# Antibody variants against ribosome-binding factor A

The surface this antibody covers on ribosome-binding factor A from Chloroflexota has two main parts. An N-terminal helix offers a tryptophan amid charged and polar side chains, while nearby strands and a loop mix hydrophobic residues with aspartates.

Target sequence: MTWRMERVNSTLRQEISSIILTVLKDPKLASIVSVIDVDTTKDLRSAKVYVSIYGDTNTKRSTVKALNNASGFISKNISKKLKIKTTPALKFRVDNSISDGSLLTQKISQIVTGNDYEENRT

The binder is an Fv, made of heavy chain (HC) and light chain (LC) variable domains.

Starting sequences: VH: QVQLVQSGAEVKKPGASVKVSCKASGYTSEHSKINWMRQAPGQGLEWMGWIKTFNGTTTYADKFQGRVTFTLDTSISTAYMELSRLRSDDTAVYYCARADYLLFDALLYWGQGTLVTVSS VL: DVVMTQSPLSLPVTLGQPASISCRSSQSLLASNGKNLLHWYLQKPGQSPQLLIYLASNRLSGVPDRFSGSGSGTDFTLKISRVEAEDVGVYYCMQTLDPPHTFGQGTKLEIK

In silico complex, binder last:
Amino acid sequence: MTWRMERVNSTLRQEISSIILTVLKDPKLASIVSVIDVDTTKDLRSAKVYVSIYGDTNTKRSTVKALNNASGFISKNISKKLKIKTTPALKFRVDNSISDGSLLTQKISQIVTGNDYEENRT
Amino acid sequence: QVQLVQSGAEVKKPGASVKVSCKASGYTSEHSKINWMRQAPGQGLEWMGWIKTFNGTTTYADKFQGRVTFTLDTSISTAYMELSRLRSDDTAVYYCARADYLLFDALLYWGQGTLVTVSS
Amino acid sequence: DVVMTQSPLSLPVTLGQPASISCRSSQSLLASNGKNLLHWYLQKPGQSPQLLIYLASNRLSGVPDRFSGSGSGTDFTLKISRVEAEDVGVYYCMQTLDPPHTFGQGTKLEIK
């Protein structure tokens, strides 16, 4: 039972991460957003999407608002890609547990080289 | 740096329960998964499940469903694994490990392990 | 469940020579974001496992450059270009694409 939900969460995390580049329309902004976790309800109708965002408080707030405004578009793209009738309604929330400088350095390193993550002593 | 320190070795009789602690120190993210694994003598690693630290949500491997319970005490940054109705084949070293979200759940930080011996 | 199969299970190697460990999964580990969710660990004698390689090919900081990971999809390889005495232990691959997360059986590397 719990494996089905964790598989759904894992799939949604991967797909949302892939789509954020196309929704945000700015590759630089997409490089500062990381999907941390996805928690889908048992009925598969809604999912909380936790993200870390590099930037000041205003940037974080406006980015989360933009993601939530685009949530229907993101859900539709996932449904189309996975060829399913419906995808859970997405609600994006900010997680501030990792410092902005550390997050940006780690994300850039993972995208470009992949070898520098540990050097930042996160 | 992040460090996970587990409770000490335990000797138990069949039918008893054991509770292993895993205390985190250093900087830790609120959104993490504390994974539990075990390793019977001379054998490979076996995944038992995880607990998400920000909301306490648990997921258990089917083999342990109904016998294992993961809990948190966030006030002391400590995760617990309790295994009940012990039998001799539960003798193993039990590990906690923290998944890293940027590494897509690779297990970056490991506890030192806790030997649980179940003797007849 | 995704089955992870390692070969060989026992790997005696002459000091200074190369070593190669194979890990095969029962389904593709290539995620939709283009990353292979396959990780390698070393468990030295008497120690906890430690992460060596994440996402198939990325060395964790502090891991010697004689270790390299490669592969994609279902077939992955860990290579050690010149085995040293400190490399002795059991190597595990692990997938994190599809819960439950699963390990290979382990490959015990020993010096001949």

All structures and outcomes here are computed, and none has been checked by experiment. Numbering runs sequentially along each chain and follows no antibody scheme. Binder residues carry an HC or LC label, and each step is compared with the parent sequence, the best design up to that point.

Step 1. What does HC Y101F do in CDR-H3? Prediction: Binding stays about the same. Both residues pack against target Ile36 and Ile98 and hydrogen-bond to target Arg13 through the backbone. These contacts need no hydroxyl, which may explain the tolerance. The parent sequence keeps tyrosine.

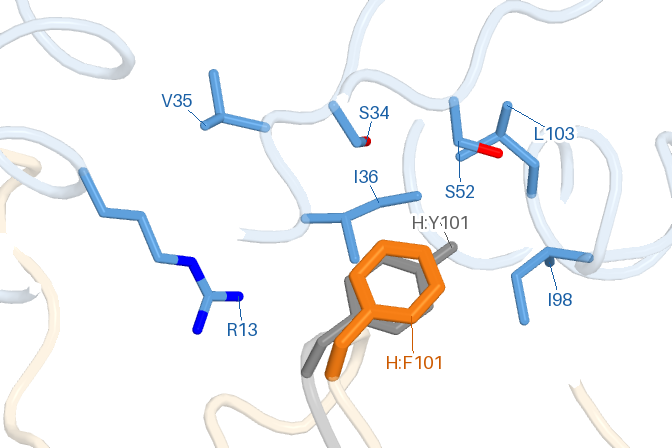
HC Y101F, with the old side chain gray, the new one orange, and target residues including Arg13, Ile36 and Ile98 blue. Here and below, any dashes link polar atoms that lie close in one sampled model; the text follows the consensus of the predictions, so the two can differ.

Step 2. How does HC F54R fare together with HC D105L? Prediction: The pair is expected to diminish binding and is dropped. In the parent sequence, HC Phe54 of CDR-H2 rests against target Tyr50, while HC Asp105 of CDR-H3 grazes target Arg13. The variant cannot be placed reliably. Lost aromatic packing is a plausible cause, though either replacement could be responsible.

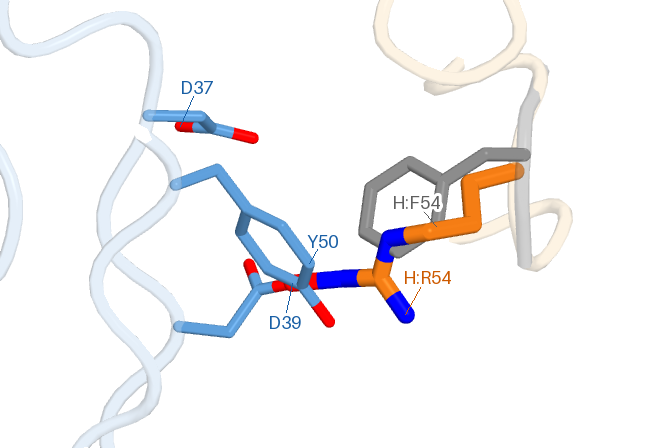
HC F54R with target Asp37, Asp39 and Tyr50.

Step 3. What follows from HC K52N and HC D100L? Prediction: Computed affinity falls sharply, and neither is kept. HC Lys52 in CDR-H2 forms salt bridges with target Asp37 and Asp39, whereas HC Asp100 in CDR-H3 has no stable partner on the target. No dependable pose emerges, but neutral asparagine cannot supply those bridges, making it the likelier cause.

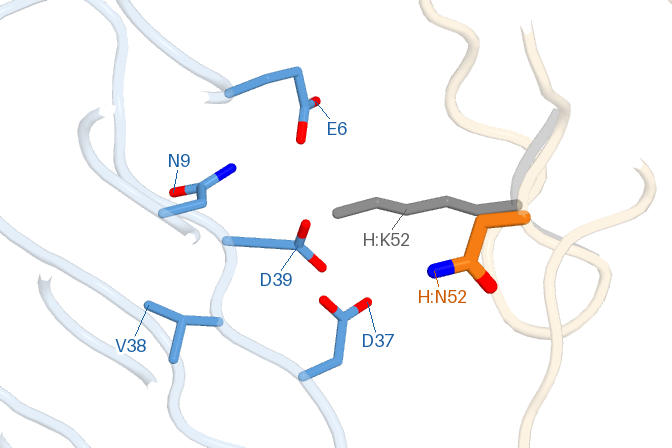
HC K52N, laid onto the parent sequence's pose, with target Glu6, Asp37 and Asp39.

Step 4. What about HC Y109T with LC L60I? Prediction: Affinity is essentially unchanged. Neither original residue, in CDR-H3 and CDR-L2 respectively, holds a steady contact with the target. In the shifted pose, HC Thr109 still has none, LC Ile60 brushes target Ile111, and LC Tyr54 meets target Val112. These additions bring no evident benefit, and the parent sequence stands.

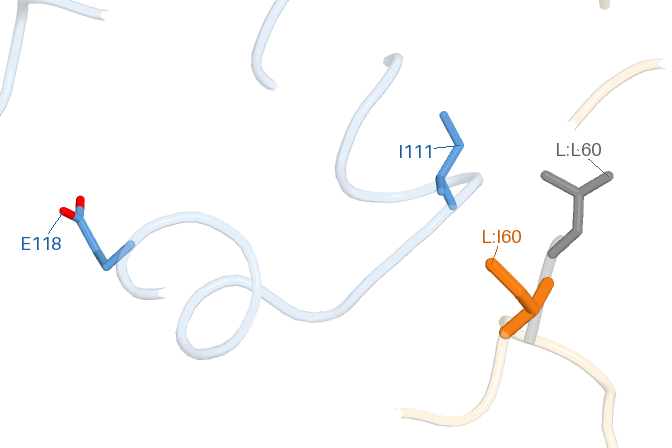
LC L60I with target Ile111 and Glu118.

Step 5. How do HC F54D and HC T59W behave in CDR-H2? Prediction: Modelled affinity falls steeply, so both are discarded. HC Thr59 normally sits against target Trp3 and hydrogen-bonds to target Glu6. Tryptophan may crowd that site, while HC Asp54 would put negative charge near the target's aspartates and give up the packing on target Tyr50. Without a trustworthy pose, both explanations are tentative.

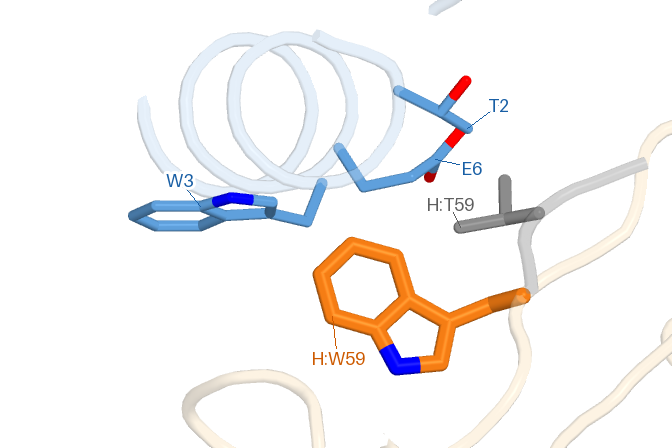
HC T59W with target Thr2, Trp3 and Glu6.

Step 6. What happens with HC F104E in CDR-H3? Prediction: This replacement is expected to boost binding. Phenylalanine packs against target Arg13, whereas glutamate forms a salt bridge with it, and that charge pairing probably helps. The pose also moves, bringing HC Leu103 against target Leu103 and passing the contact with target Ile98 from HC Tyr101 to HC Tyr27. HC Glu104 enters the parent sequence.

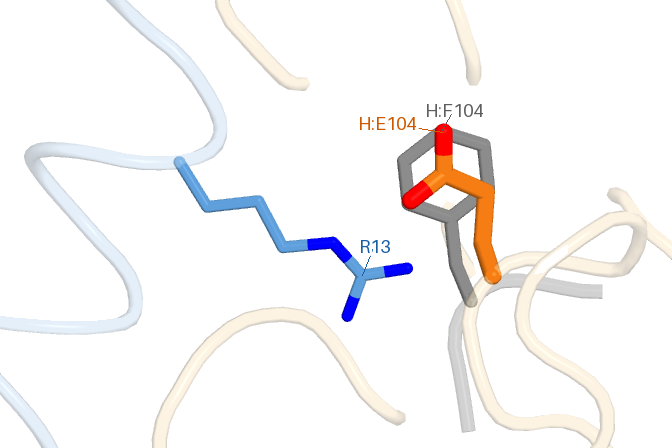
HC F104E with target Arg13.

Step 7. What comes of HC E104W plus LC N33F? Prediction: Computed affinity rises, and both carry forward. HC Trp104 gives up the salt bridge but spreads across target Arg13, Gln14 and Ser17. In CDR-L1, LC Phe33 reaches target Gln14 and Ser18, where asparagine had no lasting contact. Broad rings lying on the helix seem to outweigh the losses, which include packing on target Leu103 and Leu104, although neither replacement can take sole credit.

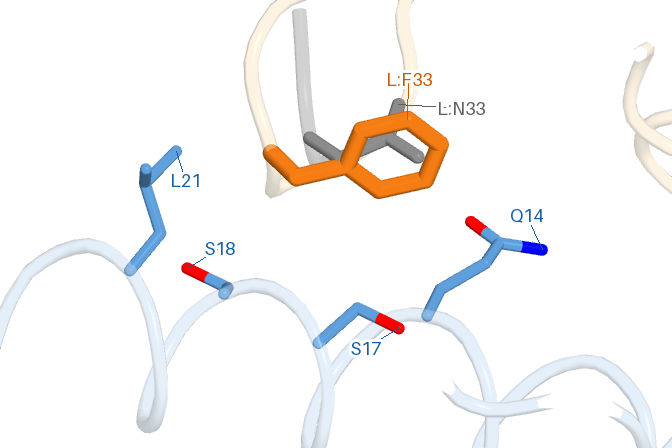
LC N33F with target Gln14, Ser17, Ser18 and Leu21.

Step 8. How does CDR-H3 respond to HC L102R and HC W104F? Prediction: Modelled affinity falls. HC Leu102 only skims target Ser34 and Ser99, and its arginine successor packs against target Ile108. HC Phe104 contacts target Val112 in place of the helix patch that tryptophan covers. Leaving that patch may account for the loss, though the arginine could contribute. Neither is retained.

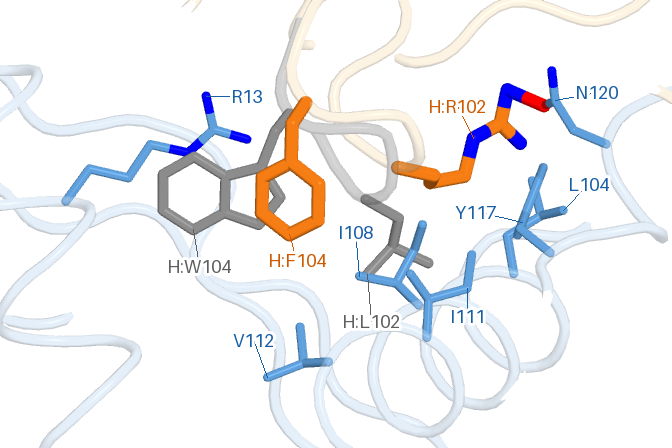
HC L102R and HC W104F with target residues including Arg13, Ile108 and Val112.

Step 9. What is the effect of HC N55R with LC L97F? Prediction: The pair is expected to boost binding and joins the parent sequence. In CDR-L3, LC Phe97 preserves backbone hydrogen bonds to target Ser10 and Gln14 and adds packing on the latter, as does LC Leu37 in the shifted pose. In CDR-H2, HC Arg55 trades a faint contact with target Asp39 for a place near the like-charged target Lys48. The new packing looks the more helpful change, but this step cannot separate them.

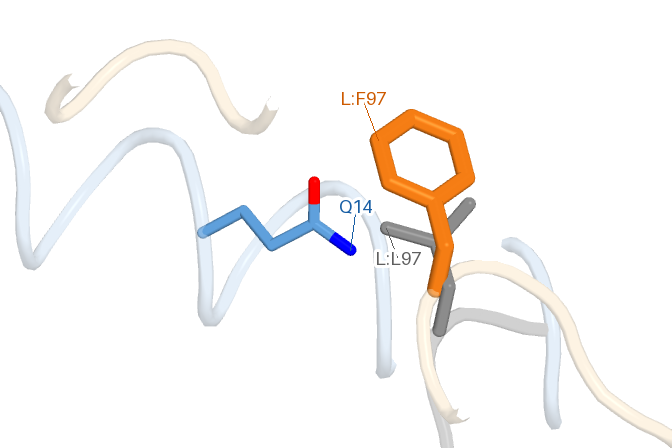
LC L97F with target Gln14.

Step 10. Where do HC K52I and LC S32Y lead? Prediction: They diminish modelled binding and are set aside. HC Lys52 now forms salt bridges with target Glu6 and Asp37, which isoleucine hardly reaches. LC Ser32 in CDR-L1 hydrogen-bonds to target Glu15 and Ser18, whereas tyrosine packs against target Glu15 and Leu82. As in step 3, removing a positive charge from an acidic patch is a likely cost.

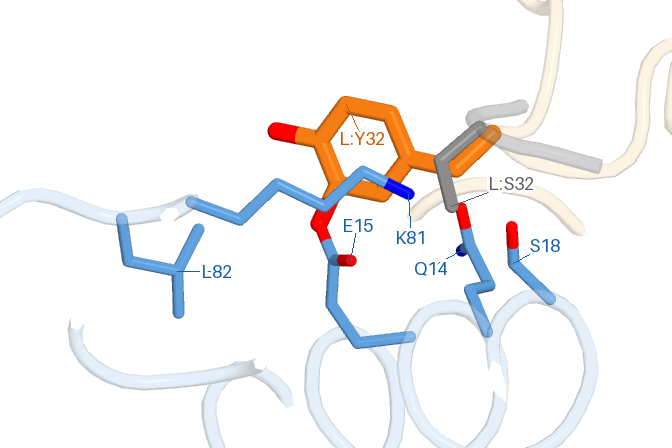
LC S32Y with target residues including Glu15, Ser18 and Leu82.

Step 11. What does LC P100L do in CDR-L3? Prediction: Affinity holds roughly level, so proline stays. Leucine leans on target Trp3 as proline does. Elsewhere, HC Arg55 gains a salt bridge to target Asp39 while HC Thr59 loses its hydrogen bond to target Glu6, among other exchanges that may cancel out.

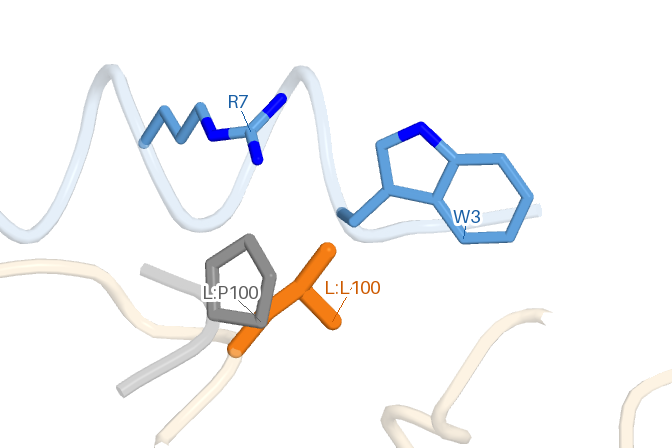
LC P100L with target Trp3 and Arg7.

Step 12. How does HC R55L compare? Prediction: Binding is much the same, and arginine remains. Leucine removes the like-charge pairing with target Lys48 and makes only glancing contact with target Asp39. Arginine thus appears dispensable, which points to LC L97F as the more probable source of the gain in step 9.

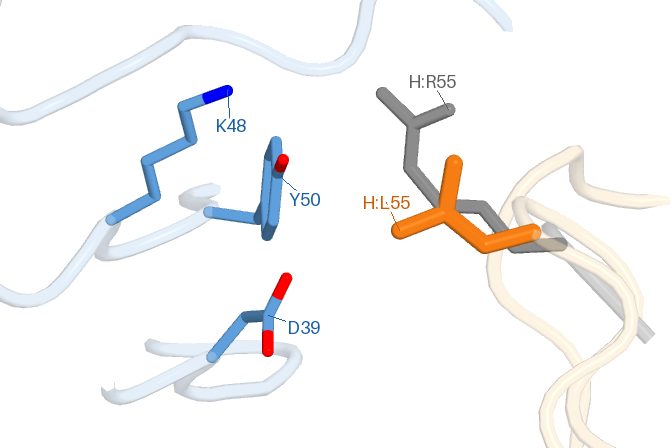
HC R55L with target Asp39, Lys48 and Tyr50.

Step 13. What happens with LC P100Y? Prediction: There is no clear change in affinity, and the parent sequence stands. Tyrosine takes over proline's packing on target Trp3, with surrounding adjustments much like those in step 11. This contact seems to accept quite different shapes without rewarding extra bulk.

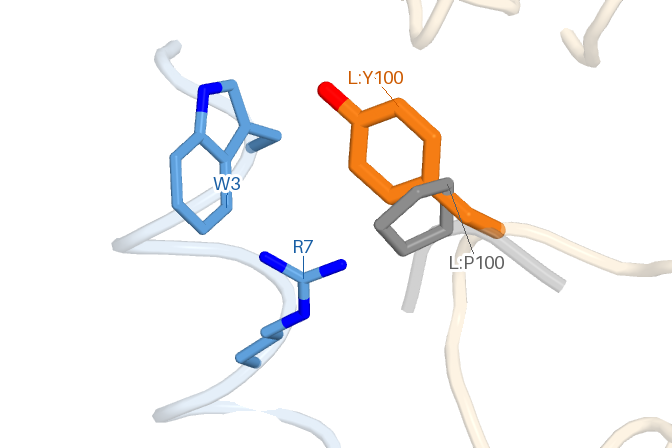
LC P100Y with target Trp3 and Arg7.

Step 14. What about HC D100E alongside LC F33L? Prediction: Affinity scarcely moves, and neither is adopted. HC Asp100 by now forms a salt bridge with target Lys107, which glutamate maintains. LC Leu33 covers target Gln14 and Ser18 as phenylalanine does, suggesting that this packing does not require an aromatic ring.

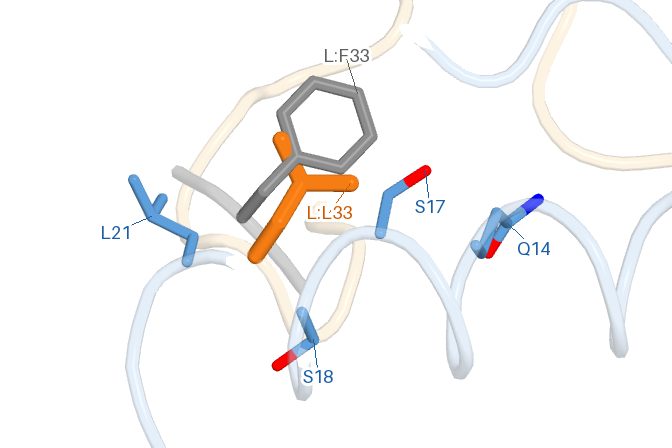
LC F33L with target Gln14, Ser17, Ser18 and Leu21.

Step 15. How do LC S32Q and LC P99H fare? Prediction: They are expected to diminish binding greatly and are dropped. LC Pro99 in CDR-L3 nestles among target Trp3, Glu6, Arg7 and Ser10, with a backbone hydrogen bond to that arginine. Histidine may fit poorly or loosen the loop, and glutamine may disrupt the hydrogen bonds of LC Ser32. The variant's placement is too uncertain to tell.

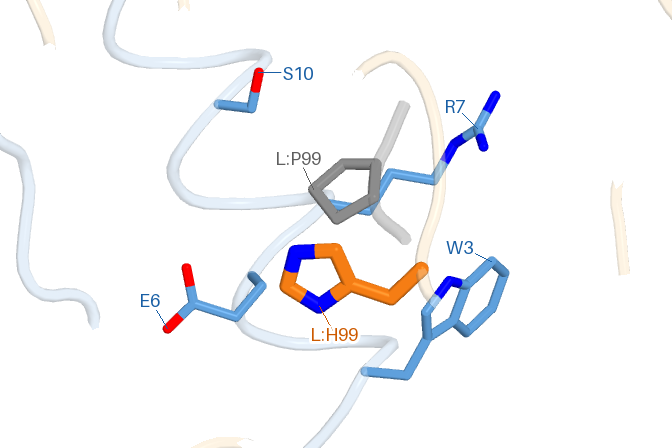
LC P99H with target Trp3, Glu6, Arg7 and Ser10.

Step 16. What results from HC W104F with HC L108D? Prediction: Computed affinity falls a long way, and the parent sequence is kept. HC Phe104 touches target Arg13 but loses tryptophan's reach to target Gln14 and Ser17. Also in CDR-H3, HC Asp108 forms a salt bridge with target Arg121, where leucine had no steady contact. The pose shifts, and HC Tyr101 leaves target Ser52. Reduced helix coverage and a disturbed loop could both outweigh the new bridge.

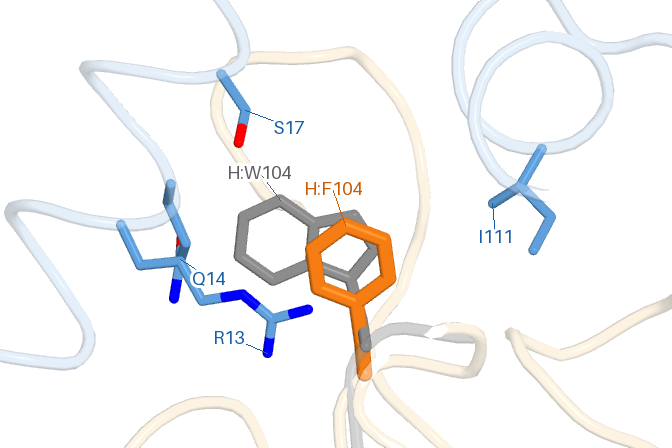
HC W104F with target Arg13, Gln14, Ser17 and Ile111.

The best design overall comes from step 9 and is predicted to bind far better than the start. Its net replacements are HC N55R, HC F104W, LC N33F and LC L97F.

Final sequences: VH: QVQLVQSGAEVKKPGASVKVSCKASGYTSEHSKINWMRQAPGQGLEWMGWIKTFRGTTTYADKFQGRVTFTLDTSISTAYMELSRLRSDDTAVYYCARADYLLWDALLYWGQGTLVTVSS VL: DVVMTQSPLSLPVTLGQPASISCRSSQSLLASFGKNLLHWYLQKPGQSPQLLIYLASNRLSGVPDRFSGSGSGTDFTLKISRVEAEDVGVYYCMQTFDPPHTFGQGTKLEIK

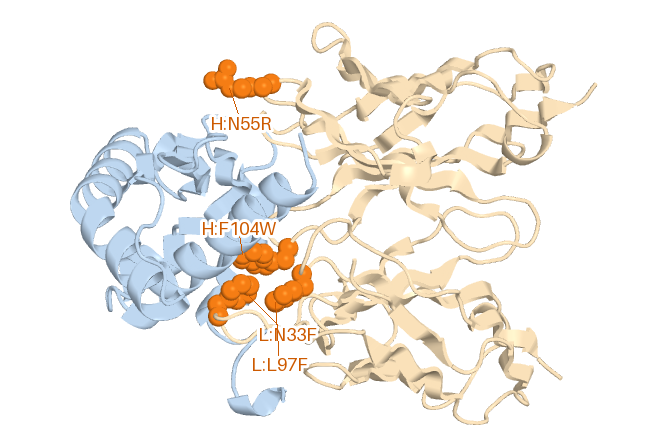
The final complex, with the target pale blue, the binder pale orange, and side chains that differ from the start as orange spheres.

What does this target want from a binder? The predictions favor broad packing along the target helix from Arg13 to Ser18, with tryptophan at HC 104, phenylalanine or leucine at LC 33, and phenylalanine at LC 97. Glutamate at HC 104, paired with target Arg13, also outperforms phenylalanine there. They favor keeping HC Lys52 beside the acidic patch, HC Phe54 on target Tyr50, and compact HC Thr59 and LC Pro99 near target Trp3 and Glu6, although this evidence comes from paired replacements. HC 55 and LC 100 tolerate the alternatives tried, and HC 101 accepts tyrosine or phenylalanine in the starting design.

The changes to avoid appear to be neutralizing HC Lys52, putting a charge at HC 54, enlarging HC 59 or LC 99, and shrinking HC Trp104 to phenylalanine. New contacts with the target's C-terminal stretch, from Ile108 to Arg121, bring no predicted gain in steps 4, 8 or 16.